The binder covered a mostly helical face of a HEPN domain-containing protein from Chitinophagaceae, together with the loop at that protein's N-terminus. It was a 66-residue minibinder made of two helices and a connecting loop. All structures and binding effects described here were computed, and none was measured in a laboratory.

Target sequence: MISMAVKIYEEYKNIALKPFAEKLQSEYYNAIEISCAASKLQCEKIKSIEISESPLQYAVLCLNVIAEIEKHVSNRKQIYMPYVHTLTEKVRDSHDCTNCSGSCKINHNMHILDLNATNEEMTKVLSRLQLSTLPLYSETMYPDAYRVLRSNMTMLETNLTELFFLENNYLIPKIAEAQKNINAGNR

Starting binder: SRELEIAFLGSVDETYEAIGLVKSVPESHPDAPELQRDLRAAHEELRSLRRRRTRQLAAALRAARQ

Predicted structure:
Amino acid sequence: MISMAVKIYEEYKNIALKPFAEKLQSEYYNAIEISCAASKLQCEKIKSIEISESPLQYAVLCLNVIAEIEKHVSNRKQIYMPYVHTLTEKVRDSHDCTNCSGSCKINHNMHILDLNATNEEMTKVLSRLQLSTLPLYSETMYPDAYRVLRSNMTMLETNLTELFFLENNYLIPKIAEAQKNINAGNR
Amino acid sequence: SRELEIAFLGSVDETYEAIGLVKSVPESHPDAPELQRDLRAAHEELRSLRRRRTRQLAAALRAARQ
């Protein structure tokens, strides 16, 4: 895409895998979870006081999307962060994968493919929300609670979009390099 | 408090939109070095605004759980 966009994030190219993953957790995963929790409360507030069909419909759609976002982030924190820590330890300790079963090699490849696939699926979820709610965005008569929720969802969408860019362009290559270093020692 | 919250989020949206416009400029553009500096400054400001908003949301969640 545009080379200026790549230059914004150029500093991440030289950060090692473990500190980069920790940065993703503190700056994105944890922050997104907080935003999701707050946005769910806003959705429930709208559902409890709003009688208009459009803001209520939006709150219901957001609850569904927030649940998908929470599931996505939970997967990153529960599966991929421990995996990255394990991988980092194997590289540091010069782990010899030839003494492991072949499953080490298979698991590494599946983690990379799964990371890409789940990012693509979450992108589709966000796109469907946008398309489903386009008519709702044009209403100027909606209460402040709707506008606050709308803004919160926009911030979630922008945070996730940036996260997917960082994961696809920096996390995955750093994982692949770590796997390559372990495998090179085995071959 | 609501008016301030909406104004703050509007500022985040405007900053993100401006960053998007600058990101679409090719590196070969004559003004690219100046735009790159401005883009980094805007991006750091956006990160700061996001952190502040996240802290506000965390505080609101703690209050709601009391």

Each step mutated the binder and compared the result with the running best, initially the starting design. Residues belong to the binder unless marked as the target's.

Step 1 was R50M, in helix 2, where arginine hydrogen-bonded to target N159 and formed a salt bridge with target E162. The predicted effect on binding was positive, and the mutation was kept. Methionine lay against target M155 and T158, while R47 picked up the hydrogen bond to target N159. A flexible nonpolar chain probably suited this patch, with the neighboring arginine handling the polar groups.

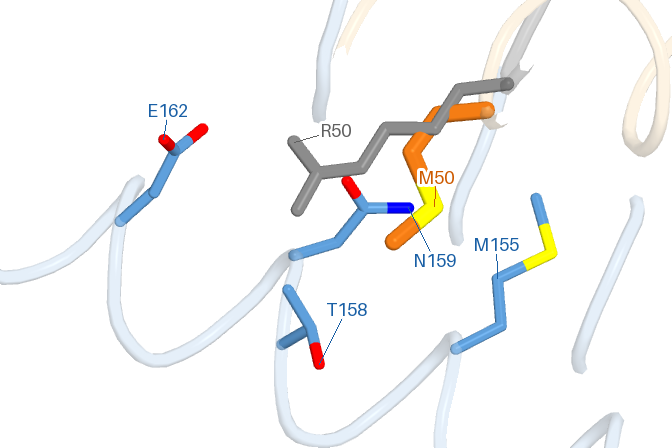
R50M beside target M155, T158, N159 and E162, with the old side chain gray, the new one orange and target residues blue. Here and below, any dashes link polar atoms that lie close in one sampled model; the description keeps to bonds found in a majority of the models.

Step 2 combined K23V and R47Y. K23, in helix 1, rested on target A5; R47, in helix 2, touched target Y28, formed salt bridges with target E27 and E162, and hydrogen-bonded to target N159 and the E27 backbone. Applied to the running best, the pair strongly disfavored predicted binding and was dropped. The variant could not be placed reliably on the target. Losing arginine's polar network was a plausible cause, although K23V may have contributed.

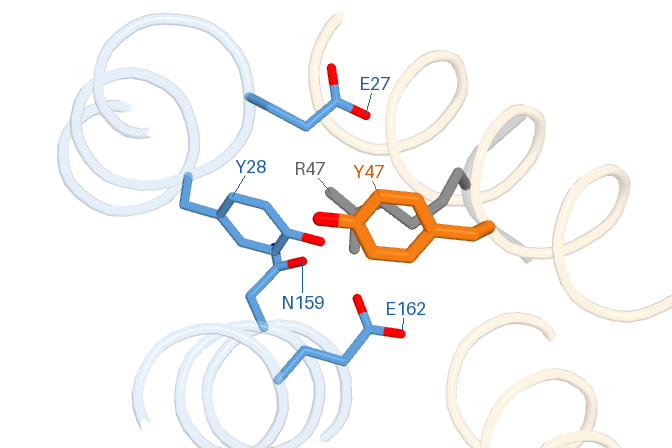
R47Y, overlaid on the earlier pose, with target E27, Y28, N159 and E162.

Step 3 was A58T, at a helix 2 alanine lying against target I34. It amounted to a large downgrade in modelled binding and was discarded. No dependable pose emerged. Threonine's branched side chain may have been too bulky for this spot, and it also favors helices less than alanine does.

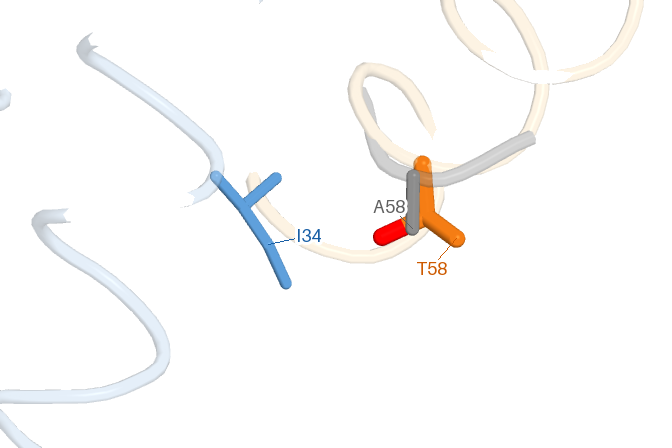
A58T next to target I34.

Step 4 paired E5Q and V22Y in helix 1. E5 grazed target V148 and S151, and V22 touched target M4. The variant was predicted to be about as able to bind as the running best, and was not kept. Q5 made no lasting contact and Y22 only brushed target M4, suggesting that little depended on either position.

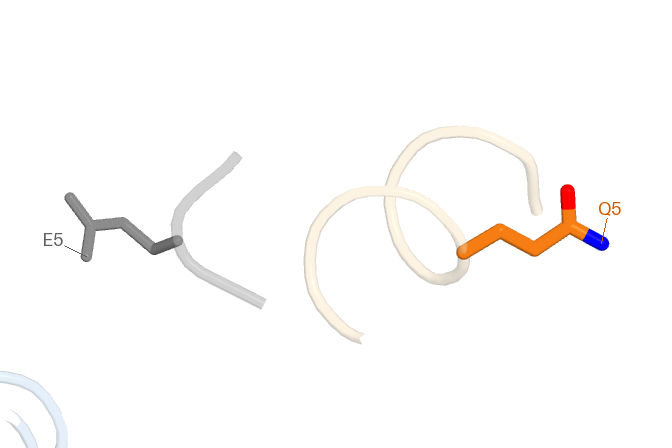
E5Q, with the old binder overlaid on the new pose and no target residue near enough to draw.

Step 5 introduced E34R and L57Q in helix 2. E34 had no regular partner on the target, while L57 lay against target S35 and A38. The binder bearing both was predicted to stick far better, and became the running best. Q57 preserved leucine's contacts and added hydrogen bonds to target S35 and N152, and R53 gained one to target S151. R34 stayed clear of the target. An amide seemed well matched to these polar neighbors, but neither mutation was tried alone, and the charge reversal at 34 may also have mattered.

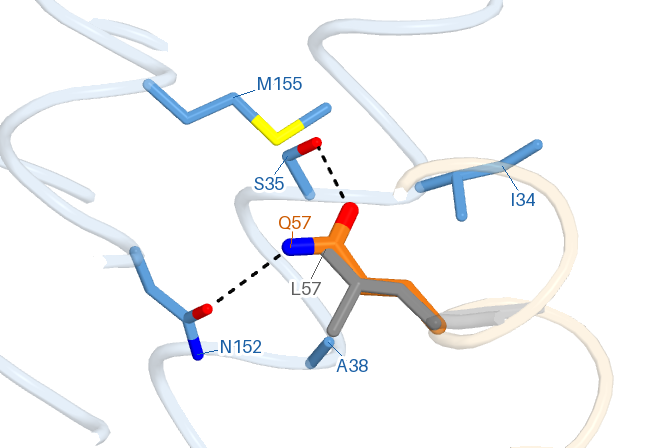
L57Q among target I34, S35, A38, N152 and M155.

Step 6 combined Q36R and M50R in helix 2. Q36 touched target M4 and K7, and M50 covered target M155, T158 and N159. With these mutations in place, the target was engaged far worse in the prediction, and both were rejected. R36 retained only the contact with target K7, a fellow positive charge. R50 regained its polar bonds to target N159 and E162 but lost methionine's nonpolar contacts. Either change could have been responsible.

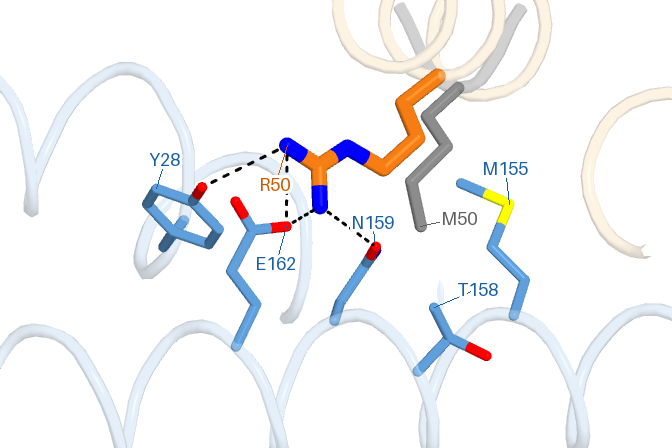
M50R with target Y28, M155, T158, N159 and E162.

Step 7 made M50R alone, again replacing the methionine on target M155, T158 and N159. The computed effect on binding was strongly negative, so methionine stayed. R50 bonded to target N159 and E162, while R47 lost both partners and its contact with target Y28. The two arginines appeared to compete, consistent with step 1.

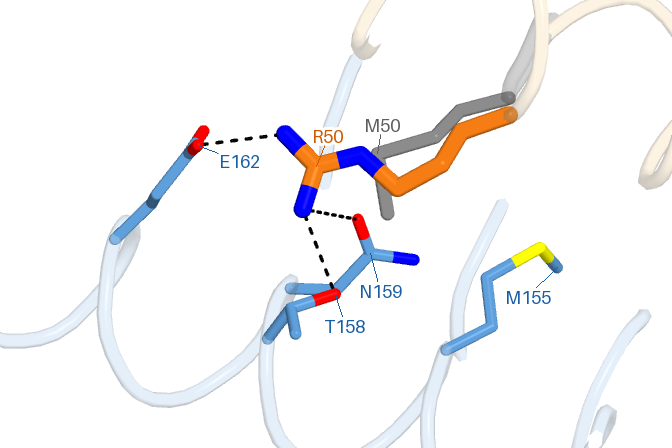
M50R with target M155, T158, N159 and E162.

Step 8 was F8L in helix 1, where the ring lay on target T154 and M155. This mutation heavily disfavored predicted binding and was dropped. Leucine made no persistent target contact, and neighboring L9 lost touch with target T154. The aromatic ring probably supplied reach and surface area that leucine lacked.

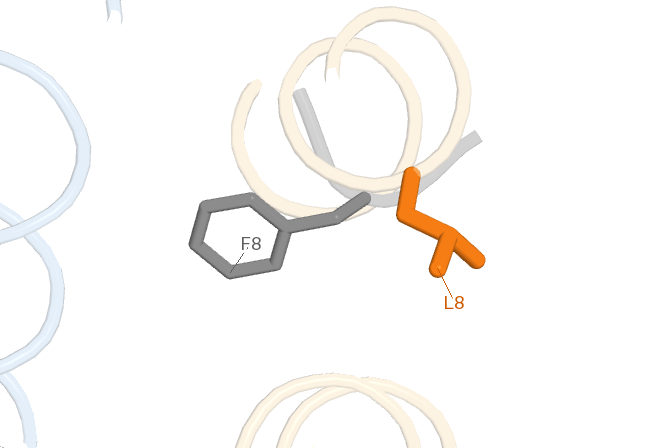
F8L, with the old binder overlaid on the new pose and no target residue near enough to draw.

Step 9 was L21A, at a helix 1 position with no stable target contact. It counted as an upgrade to predicted binding and was carried forward. Alanine did not reach the target either, so the contacts did not explain the gain.

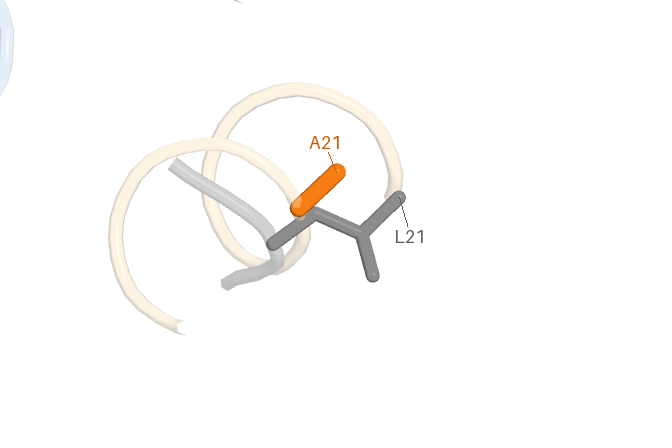
L21A, with no target residue near enough to draw.

Step 10 paired L39S and L61I in helix 2. L39 touched target V6 and I8, and L61 sat among target I34, A37, A38 and L41. The variant was expected to bind about equally well and was set aside. S39 only skimmed its partners and I61 lost target L41, but V22 and K23 gained contact with target V6, perhaps compensating.

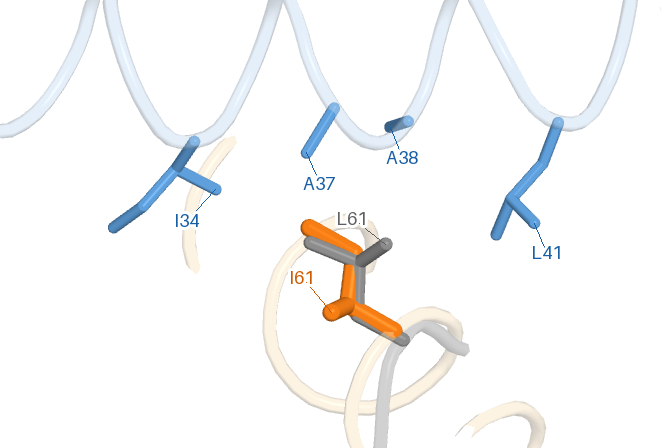
L61I among target I34, A37, A38 and L41.

Step 11 was Y16R, replacing a helix 1 tyrosine that touched target M1. The binder bearing it was modelled to stick about as well as the running best, and tyrosine was retained. Arginine found no regular partner, and H43 lost its contacts with target Y9. The contact with the target's very first residue appeared dispensable.

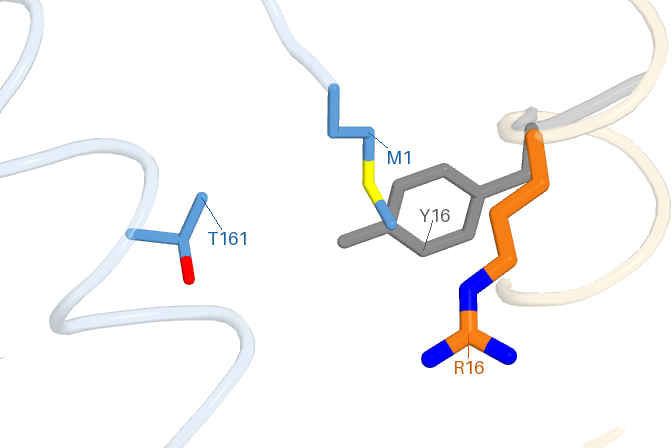
Y16R near target M1 and T161.

Step 12 was L9M, at a helix 1 leucine resting on target S151 and T154. With methionine in place, predicted engagement of the target was about the same, and the mutation was not adopted. Methionine touched the same two residues, so either nonpolar chain seemed adequate.

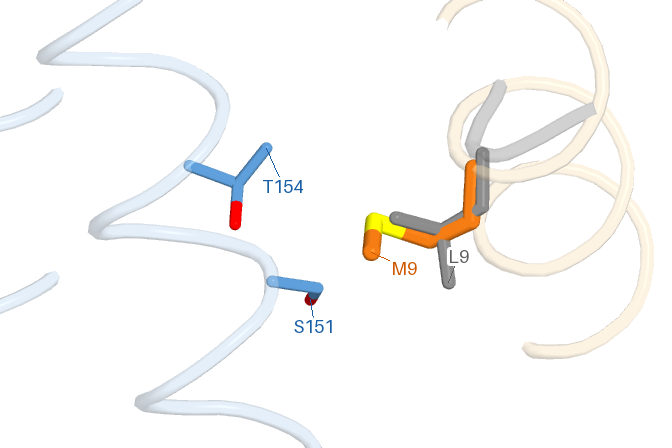
L9M beside target S151 and T154.

Step 13 was E27L in the binder's loop, where glutamate formed a salt bridge with target K7. The predicted effect on binding was neutral, and glutamate stayed. Leucine made only glancing contact with the lysine. The salt bridge was probably worth little, as is common for ion pairs exposed to water.

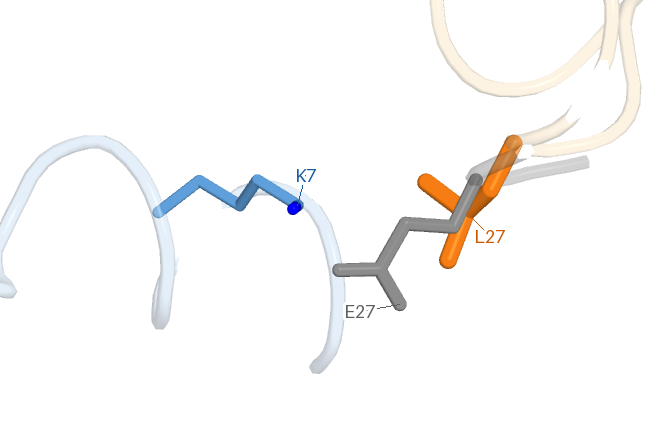
Binder E27L near target K7.

Step 14 was A64L, near the end of helix 2, where alanine just reached target L41. The mutation was roughly binding-neutral in the calculation and was not kept. Leucine made fuller contact with target L41, but extra nonpolar surface at this edge apparently added little.

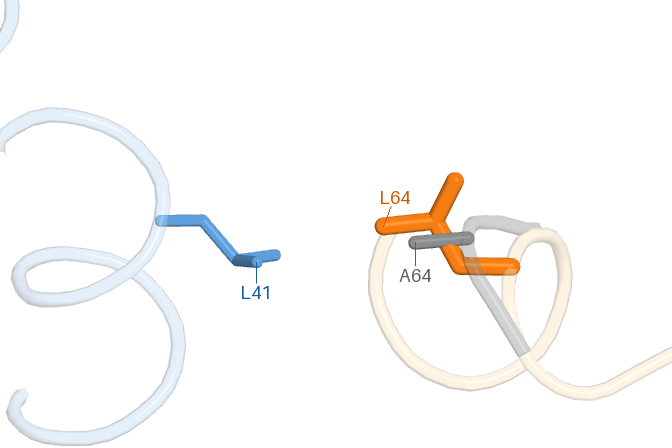
A64L next to target L41.

Step 15 combined V12D in helix 1 with H43R in helix 2. V12 brushed target T158; H43 lay against target I8 and hydrogen-bonded to target Y9 and E162. Together they were a major downgrade to predicted binding and were discarded. The pose shifted, D12 had no lasting contact, and R2 and E5 lost interactions with target R147. R43 did form a salt bridge with target E162 and a hydrogen bond to target Y12. Either the new charge at 12 or the longer chain at 43 could have displaced the binder.

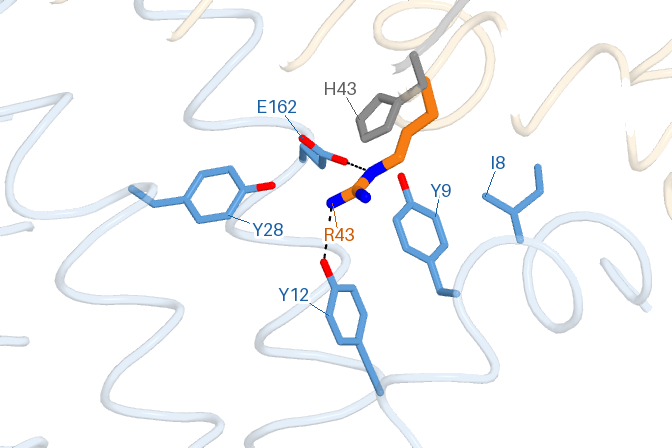
H43R with target I8, Y9, Y12, Y28 and E162.

Step 16 was I19L, at a helix 1 isoleucine touching target V6. The variant was predicted to be just about as able to bind, and was not carried forward. Leucine's contact with target V6 was fainter, suggesting that the exact fit mattered little.

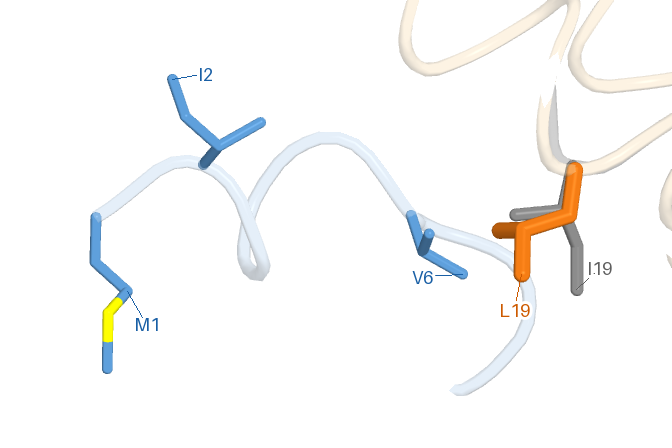
I19L near target M1, I2 and V6.

Step 17 was K23P, where the helix 1 lysine lightly touched target M1, S3 and A5. The binder bearing proline was predicted to stick far worse and was rejected. Its placement on the target was uncertain. Proline lacks the backbone NH used in helical hydrogen bonds, so distortion of the helix was a likelier cause than the loss of such faint contacts.

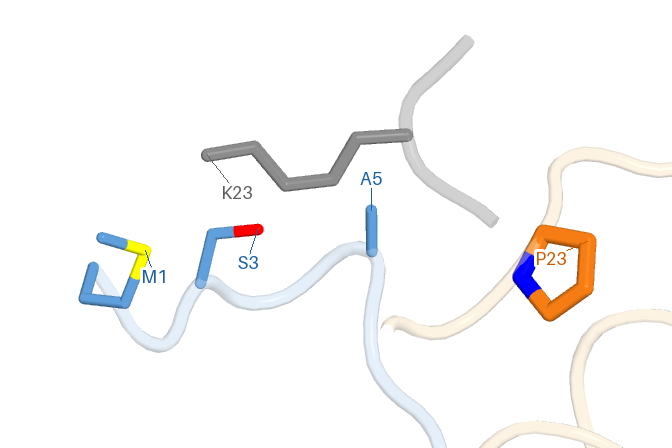
K23P, overlaid on the earlier pose, with target M1, S3 and A5.

Step 18 was V22F, at a helix 1 valine that by then only grazed target A5. With phenylalanine in place, modelled engagement was about unchanged, and valine stayed. F22 and K23 both met target M4, while binder E27 lost its close contact with target K7. As in step 4, an aromatic ring here brought no evident benefit.

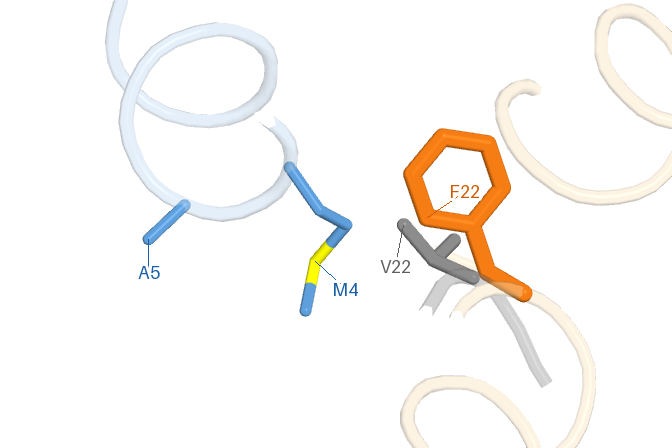
V22F near target M4 and A5.

The best design overall came from step 9 and carried L21A, E34R, R50M and L57Q. It was predicted to bind far better than the starting design, with a confidently modelled interface.

Final binder: SRELEIAFLGSVDETYEAIGAVKSVPESHPDAPRLQRDLRAAHEELRSLMRRRTRQQAAALRAARQ

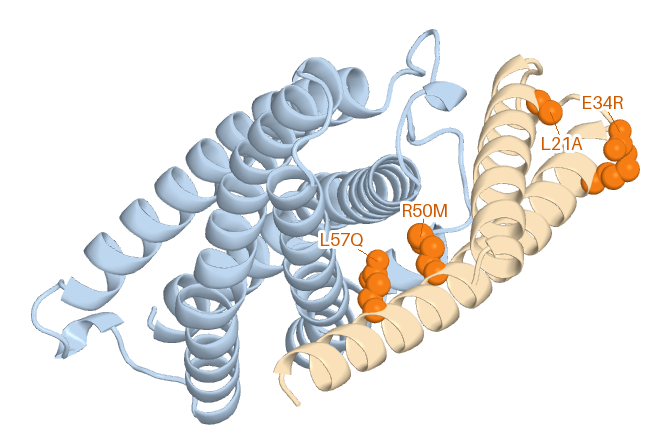
The final complex, with the target pale blue, the binder pale orange and side chains that differ from the start shown as orange spheres.

Against this target, the predictions favored nonpolar cover around target T154, M155 and T158, with an aromatic ring at binder position 8 and methionine at 50. They favored a small residue at 58 against target I34. The polar side of the interface rested on R47, spanning target E27, N159 and E162, with H43 bonded to target Y9 and E162 and Q57 to target S35 and N152, although those three positions were only changed in pairs with others. Alanine at 21 and the arginine at 34 that accompanied Q57 were part of the preferred design without touching the target.

The predictions argued against a second arginine at 50, leucine at 8, threonine at 58 and proline at 23, as well as the pairs K23V with R47Y and V12D with H43R. Positions 5, 9, 16, 19, 22, 27, 39, 61 and 64 tolerated the substitutions tried, and adding bulk at 22 or 64 brought no predicted gain.